Client: What are we starting from?

Consultant: The target is a DUF7684 domain-containing protein from Bacteroidota, possibly just one domain of it.

Target sequence: MKSIGTYQSRQVFWFDYQQFDLNQLPKKDWLCLATSDIDPNDQKYERFVRHSIETGILEFKGHGKFGEKLHDIFDEIMTQMEVVENHQPVSVMTTWHNDESLADTFWQCFFATCLPETADLDNISIICTDLTGANSSYELKLILERFEDGWIPD

Starting minibinder, 82 residues: KIDLRDVRAQIRIEALDDENVLVTVELRYPDEEYLLEFPHEVDLDDRISVSEFLARRGNARPPNGPMQTAARKKKEFLRELL

Here is the predicted structure of the unmutated complex.
């Protein structure tokens, strides 16, 4: 995964959804900002969600045209794992942000998260990705520099 | 003046009653703390209690409304400090 930077003691990485190397994802104390302008109802996204739950994701933010559907599918898979497959319950906060800018949703990964008391709050990883395969890592790096200057997006 | 790099932020969501959660917006900065608590209604279509909903955490219909409201209130407060 490509490092974008660090802000608020949270390390930010770009996950290349085309390469789809799930072993690069963190194994604890992470959250995800996922953008999709395509319908995510497929087996690839299901594999991403299942792996995320198995590796201790704490919060998921669905963004873009299909942000709510990203969120809804995440919740459905999490419920199926717990209720049908007898997976132990997990503490994952899920939200959707269809009508918000990328900058605003990214800002919320630092200032508007609901992380559990058990999380290592000084060692959180933020994983950003785009299901279309687009690479927004440079745009996010520029946005992060603006956050460092005190900018608050609309 | 505060430096946003020194701000630590959390949102907490707790059961308040059968239809509502209590949302806590928390900001910590070097010498002060901002804490705002407000109730927010939740939709419990499958007739579970708010406590049961929160115990499943992430398995129920989202508290997206509470989270969105908390984010907006936090943004407004920070803008007034800057």
């Amino acid at each position: 995964m490509k490092s974008i930077g660090t802000y608020q003691s949270r390390q930010v990485f770009w996950f290349d959804y085309q390469q789809f190397d799930l072993n690069q994802l963190p194994k604890k104390d992470w959250l995800c900002l996922a953008t999709s302008d395509i319908d995510p109802n497929d087996q690839k996204y299901e594999r991403f969600v299942r792996h995320s739950i198995e590796t201790g994701i704490l919060e998921f933010k669905g963004h873009g045209k299909f942000g709510e559907k990203l969120h809804d599918i995440f919740d459905e898979i999490m419920t199926q794992m717990e209720v049908v497959e007898n997976h132990q319950p997990v503490s994952v906060m899920t939200t959707w942000h269809n009508d918000e800018s990328l900058a605003d949703t990214f800002w919320q990964c630092f200032f508007a998260t609901c992380l559990p008391e058990t999380a290592d709050l000084d060692n959180i990883s933020i994983i950003c990705t785009d299901l279309t395969g687009a690479n927004s890592s440079y745009e996010l790096k520029l946005i992060l520099e603006r956050f460092e200057d005190g900018w608050i997006p609309d | 003046k505060i430096d946003l790099r020194d701000v630590r932020a959390q949102i907490r969501i707790e059961a308040l009653d059968d239809e509502n959660v209590l949302v806590t917006v928390e900001l910590r900065y070097p010498d002060e703390e901002y804490l705002l608590e407000f109730p927010h209604e939740v939709d419990l279509d499958d007739r579970i209690s708010v406590s049961e909903f929160l115990a499943r955490r992430g398995n129920a219909r989202p508290p997206n409304g509470p989270m969105q409201t908390a984010a907006r209130k936090k943004k407004e407060f920070l803008r007034e400090l800057l």

Every structure and outcome here is a computed prediction, untested by experiment.

Client: How does the binder sit?

Consultant: Its opening loop and first strand run past target Q8 and F111, and its I11 pairs backbones with target T113. Its second helix lays N64 and M67 against the target strand spanning M93 to W96, then brings K75, L78 and R79 to the target's W107 and C-terminal tail. This is our initial reference, and any design that outranks the reference replaces it.

Client: What does R57W/K75Y do?

Consultant: Predicted affinity decreases sharply, and no reliable pose emerges. Binder R57 only grazes the target, whereas K75 forms a salt bridge with target D104, rests against W107 and I152, and hydrogen-bonds to the P153 backbone. Losing that lysine may matter, but the mutations come together.

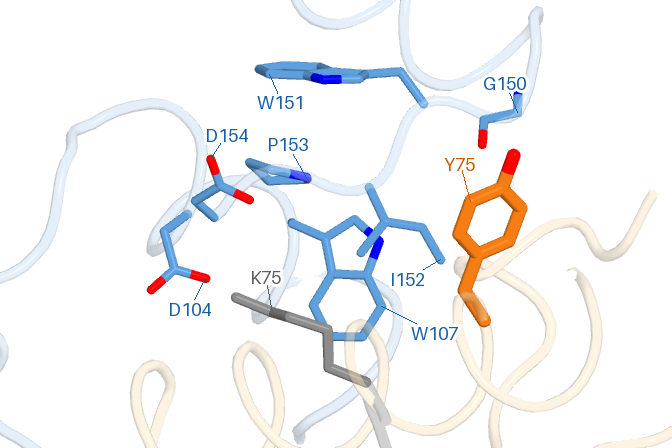
K75Y overlaid on the reference pose near target D104, W107 and I152, with the old side chain gray, the new one orange and the target blue. Dashes in these pictures mark polar contacts in a single prediction; only those that persist from model to model count as bonds in the text.

Client: And L4F/R57N/K75L?

Consultant: It ranks far worse, with no dependable pose. Leucine keeps a greasy chain at position 75 but cannot pair with target D104. Phenylalanine also adds bulk where binder L4 meets target G150 and I152, so the cause is unclear.

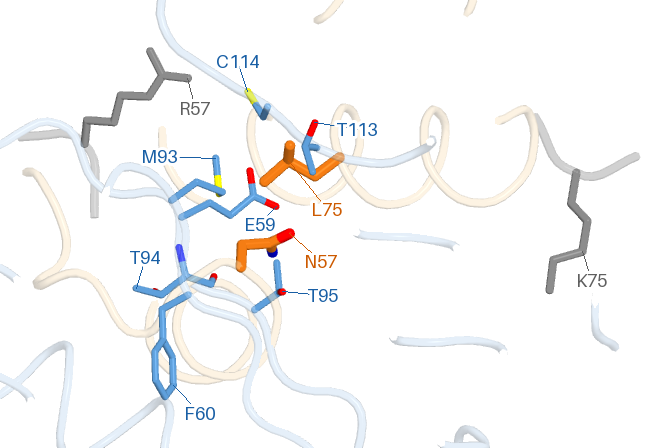
R57N/K75L overlaid on the reference pose, with target E59, M93, T95 and C114.

Client: What about R8L alone?

Consultant: It is predicted to bind much worse. Binder R8 hydrogen-bonds to target Q8 and S9, while leucine merely brushes Q8, and binder V7 loses its packing against target F111. This edge seems to need a polar side chain.

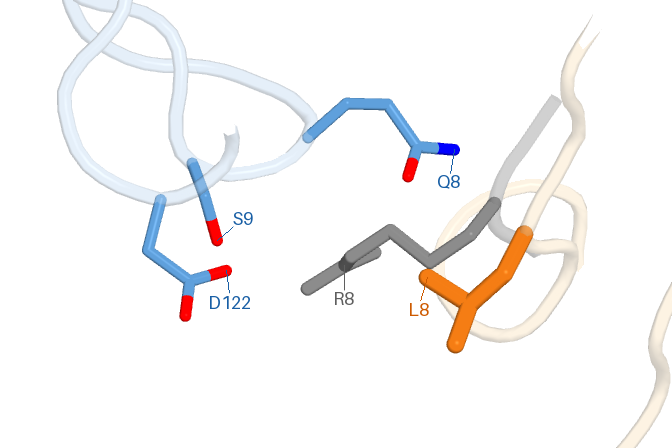
R8L beside target Q8, S9 and D122.

Client: How does I11V/N64S fare?

Consultant: Predicted affinity decreases greatly. Valine keeps the backbone pairing with target T113 but no longer packs against A112. Serine stays against target T95 and W96 but loses the hydrogen bond to the W96 backbone, which binder Q68 picks up. Either shorter side chain could be responsible.

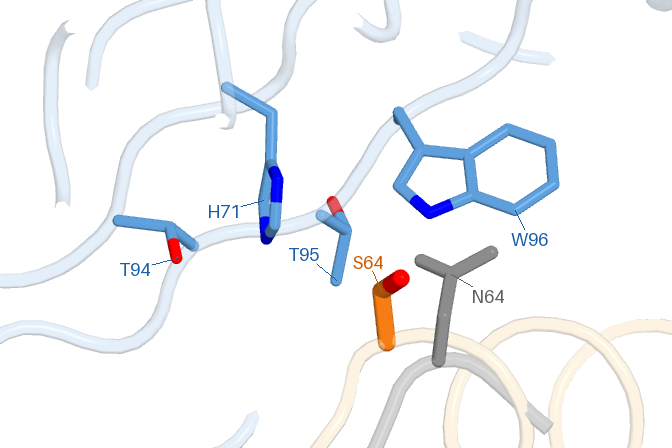
N64S beside target T95 and W96.

Client: What happens with K75E?

Consultant: It is expected to reduce affinity severely, and the pose becomes uncertain. This isolates position 75. Glutamate would replace the salt bridge to target D104 with repulsion, suggesting that this acidic region wants a positive charge.

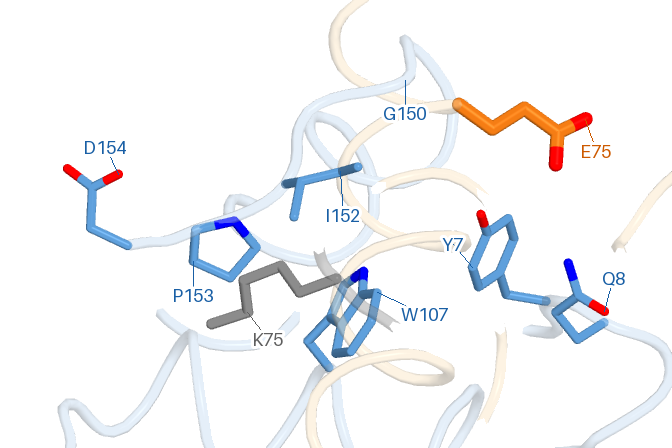
K75E overlaid on the reference pose, with target W107, I152 and D154.

Client: And L78Y?

Consultant: The design ranks far worse and has no trustworthy pose. Binder L78 lies against target W107, where a bigger ring with a polar hydroxyl may fit poorly.

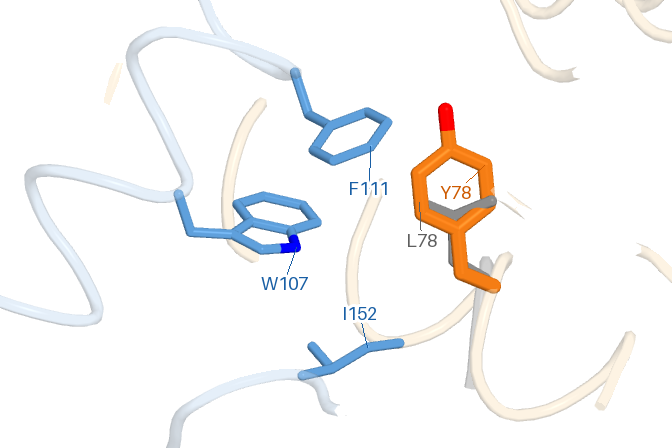
L78Y with target W107, F111 and I152.

Client: What does R57P do?

Consultant: It is predicted to bind worse. The arginine only skims target V90 and S91, while proline packs against M78 and E82, and binder R61 gains a salt bridge to target E68. These gains don't explain the decline; proline may constrain the loop unfavorably.

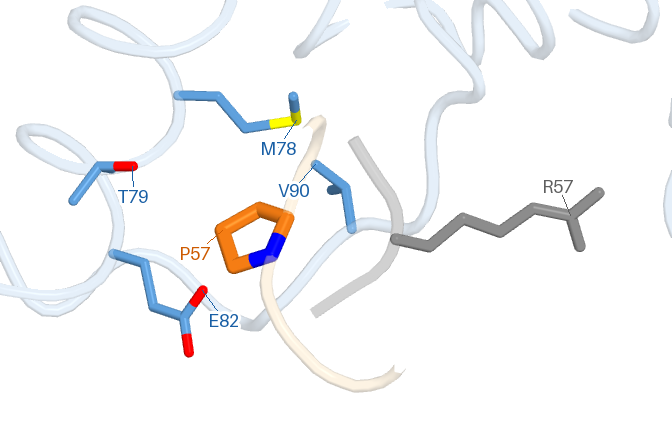
R57P near target M78, E82 and V90, with the old binder overlaid on the new pose.

Client: How about R8F/G58E/P63K?

Consultant: Predicted affinity decreases steeply, leaving no credible pose. Binder G58 and P63 have no lasting target contacts, but phenylalanine cannot make R8's side-chain hydrogen bonds. That echoes R8L, though the other mutations may contribute.

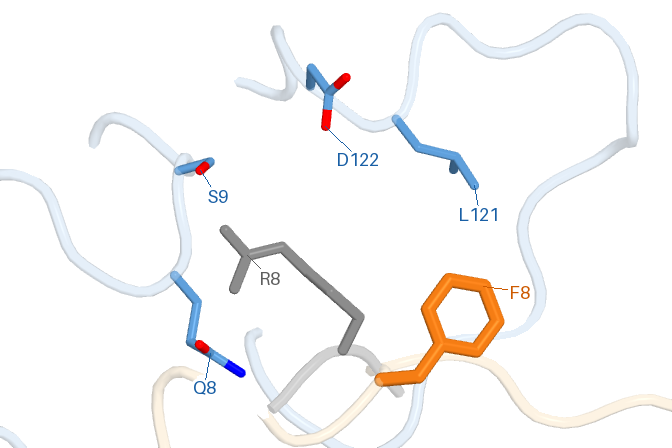
R8F with target Q8, S9, L121 and D122.

Client: And N64D/K75Y?

Consultant: This pair ranks far worse, with the pose unresolved. Aspartate lacks the amide with which binder N64 can donate a hydrogen bond to the target W96 backbone, and tyrosine gives up the salt bridge to D104. Either loss is a plausible cause.

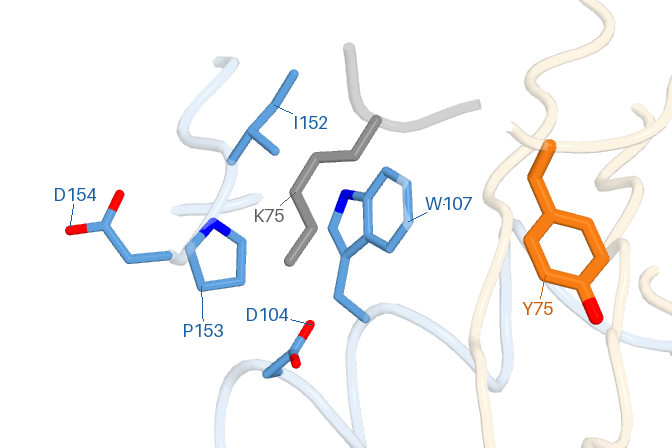
K75Y overlaid on the reference pose, with target D104, W107 and P153.

Client: What comes of R57I/R79Y?

Consultant: It is expected to reduce affinity greatly, and no clear pose forms. Binder R79 makes a salt bridge to target D154 and hydrogen-bonds to the I152 and P153 backbone. Tyrosine removes that charge, but R57I may hurt too.

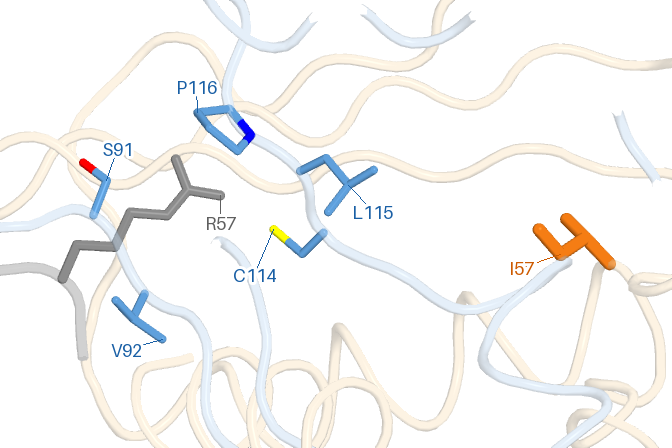
R57I overlaid on the reference pose, with target S91, V92 and L115.

Client: What about R12K/M67F?

Consultant: It is predicted to bind far worse, without a reliable pose. Binder R12 hardly reaches target C114, while M67 nestles among M93, T95, T113 and C114. A rigid ring may not fit where flexible methionine does, although M67F is not isolated.

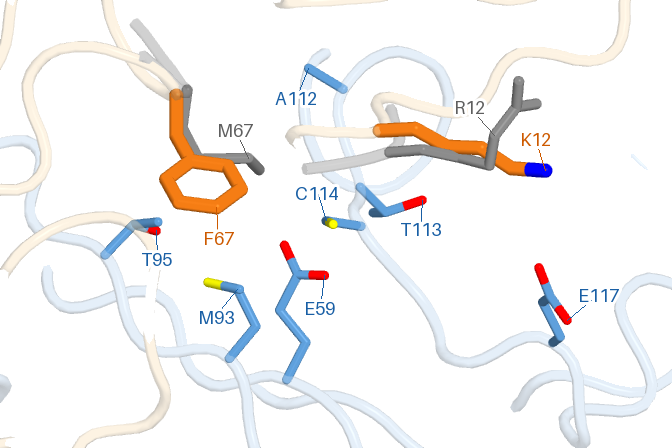
R12K/M67F with target M93, T95, T113 and C114.

Client: And A71K/K74R?

Consultant: Predicted affinity decreases heavily, and the placement is uncertain. Binder A71 sits against target Q108, and K74 both packs against F111 and hydrogen-bonds to its backbone. Larger side chains may crowd this face of the helix.

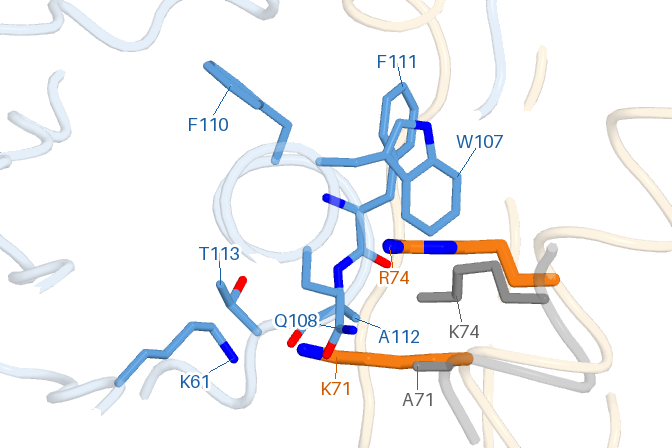
A71K/K74R overlaid on the reference pose, with target W107, Q108 and F111.

Client: How does A9Y/R57H/G58V rank?

Consultant: Far worse, with no convincing pose. Binder A9 lies against target F111, perhaps leaving no room for tyrosine. The loop also loses an arginine and a flexible glycine, so the effects cannot be separated.

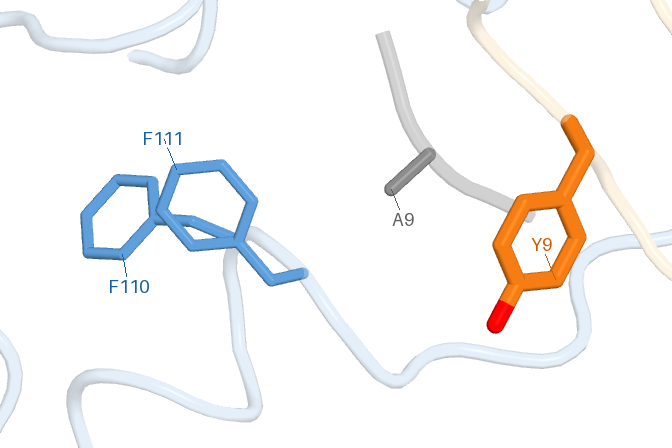
A9Y overlaid on the reference pose, with target F110 and F111.

Client: What does R5K/A60R/K74A do?

Consultant: Predicted affinity increases greatly, making this the new reference. Lysine at position 5 keeps the packing against target Y7, and arginine at 60 newly grazes D75. Alanine at 74 gives up the hydrogen bond to target F111 and only brushes W107 and F111, while binder R8 gains packing against target Q8 and L121. Trimming position 74 may let the binder settle, but no single mutation can take the credit.

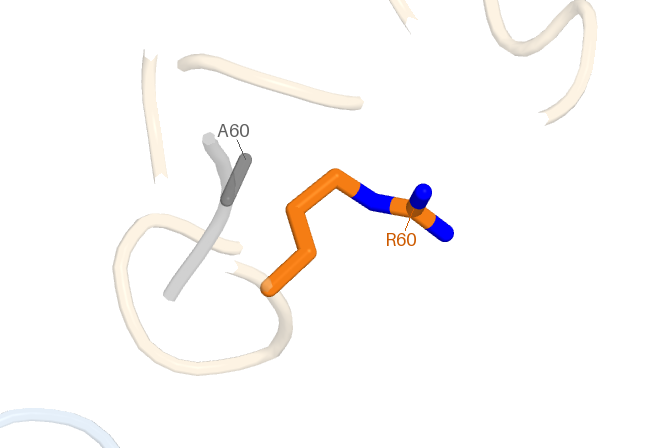
A60R with the old binder overlaid on the new pose, and no target residue near enough to draw.

Client: From there, V7I/N64A/A71E?

Consultant: It is predicted to bind much worse. Position 7 loses its backbone hydrogen bond to target Q8, and position 64 its bond to W96. Glutamate at 71 forms a salt bridge with target K61 but lies near the like-charged E59, so the new pairing may come at a cost.

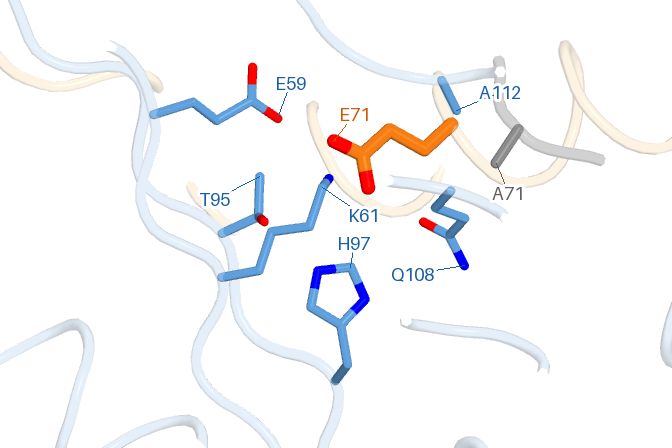
A71E with target E59, K61, T95 and Q108.

Client: And V7A/P62W?

Consultant: That ranks far worse. Alanine loses valine's packing against target F111 and the backbone bond to Q8, and binder L4 trades target G150 and I152 for F111. Tryptophan gives up proline's contact with target H71 and only skims D75. Either mutation could unsettle the fit.

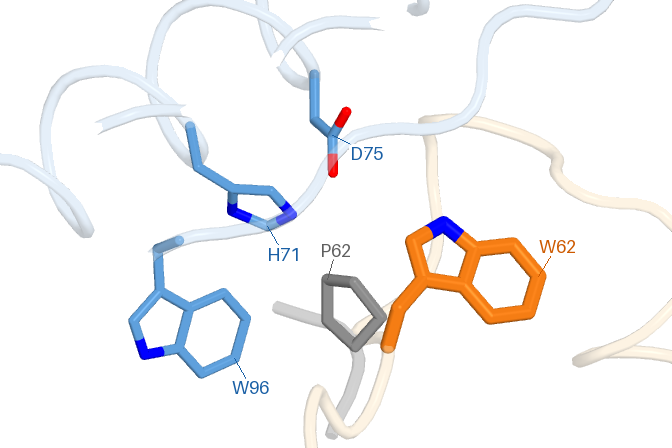
P62W with target H71, D75 and W96.

Client: What about A74V/R79K?

Consultant: Predicted affinity is essentially unchanged, so the reference stays. Valine packs against target W107. Lysine loses arginine's hydrogen bonds to the target backbone but keeps the I152 contact and the D154 salt bridge. Both may be tolerated, or their effects may cancel.

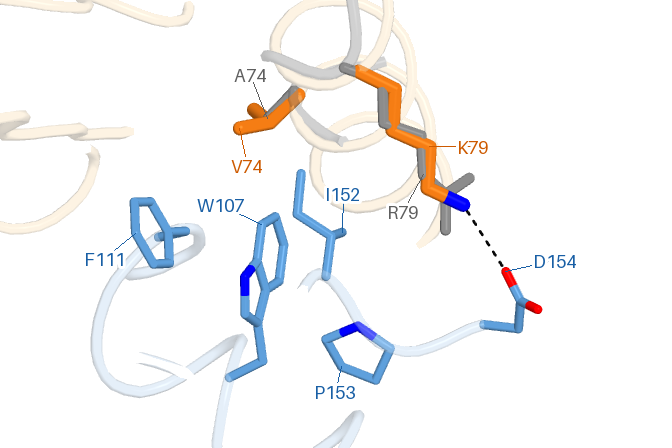
A74V/R79K with target W107, F111, I152 and D154.

Client: How does Q68L/L82Q fare?

Consultant: It is expected to enhance affinity and becomes the reference. Glutamine at 82 hydrogen-bonds to the target G150 backbone, which leucine only grazed. Position 68 still touches lightly, now reaching target H97 and Q108 as well as W96 and E100. Binder R8 trades target L121 and D122 for S9. The bond to G150 may help, but it is not isolated.

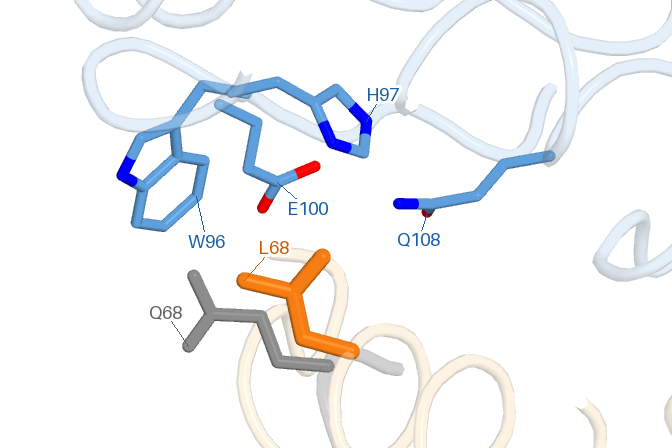
Q68L with target W96, H97, E100 and Q108.

Client: And P63I?

Consultant: It is predicted to bind better and is carried forward. Proline has no steady target contact, whereas isoleucine packs against target M93, probably extending the hydrophobic patch beside binder M67. Binder R8 returns to target L121 and D122, and binder R61 gains a salt bridge with target E68.

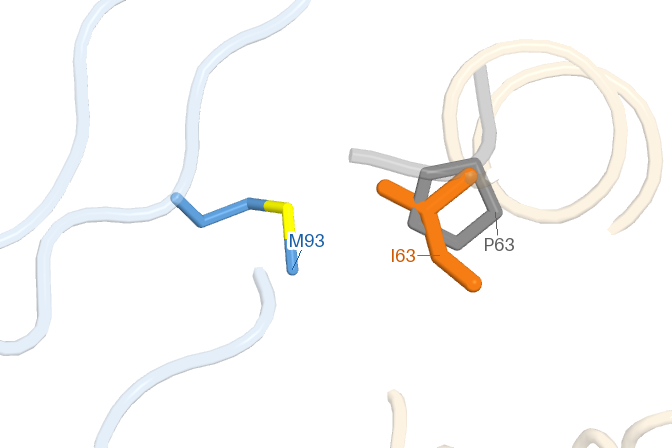
P63I beside target M93.

Client: Which design is best overall?

Consultant: The one carrying R5K/A60R/P63I/Q68L/K74A/L82Q. It ranks far better than the start, with a confidently predicted interface.

Final sequence: KIDLKDVRAQIRIEALDDENVLVTVELRYPDEEYLLEFPHEVDLDDRISVSEFLARRGNRRPINGPMLTAARKAKEFLRELQ

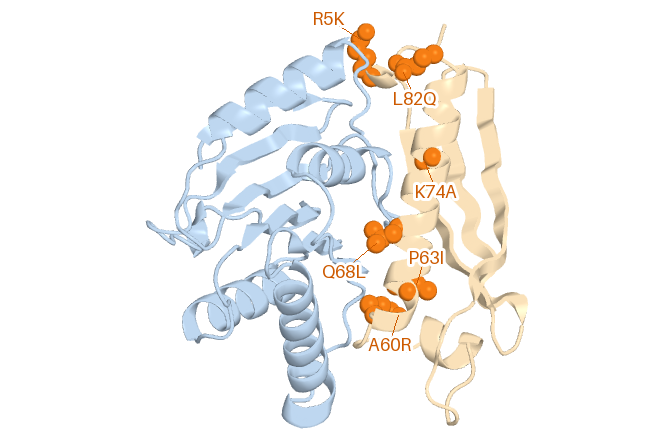
The final complex, with the target pale blue, the binder pale orange and the mutated side chains as orange spheres.

Client: So what does this target want?

Consultant: The predictions favor a binder strand paired with target T113, and a helix offering I63 and M67 to the hydrophobic surface around target M93. They favor lysine at binder 75 for target D104, arginine or lysine at 79 for D154, and arginine at 8 for the Q8 and D122 edge. Around target W107 and F111, they favor leucine at binder 78 and compact residues at 7, 9 and 74.

Evidence from combined mutations is less certain, but supports keeping binder I11 and A71, with amides at 64 and 82 to bond to the target backbone. The clearest things to avoid are a negative charge at binder 75, a nonpolar residue at 8, tyrosine at 78 and proline at 57.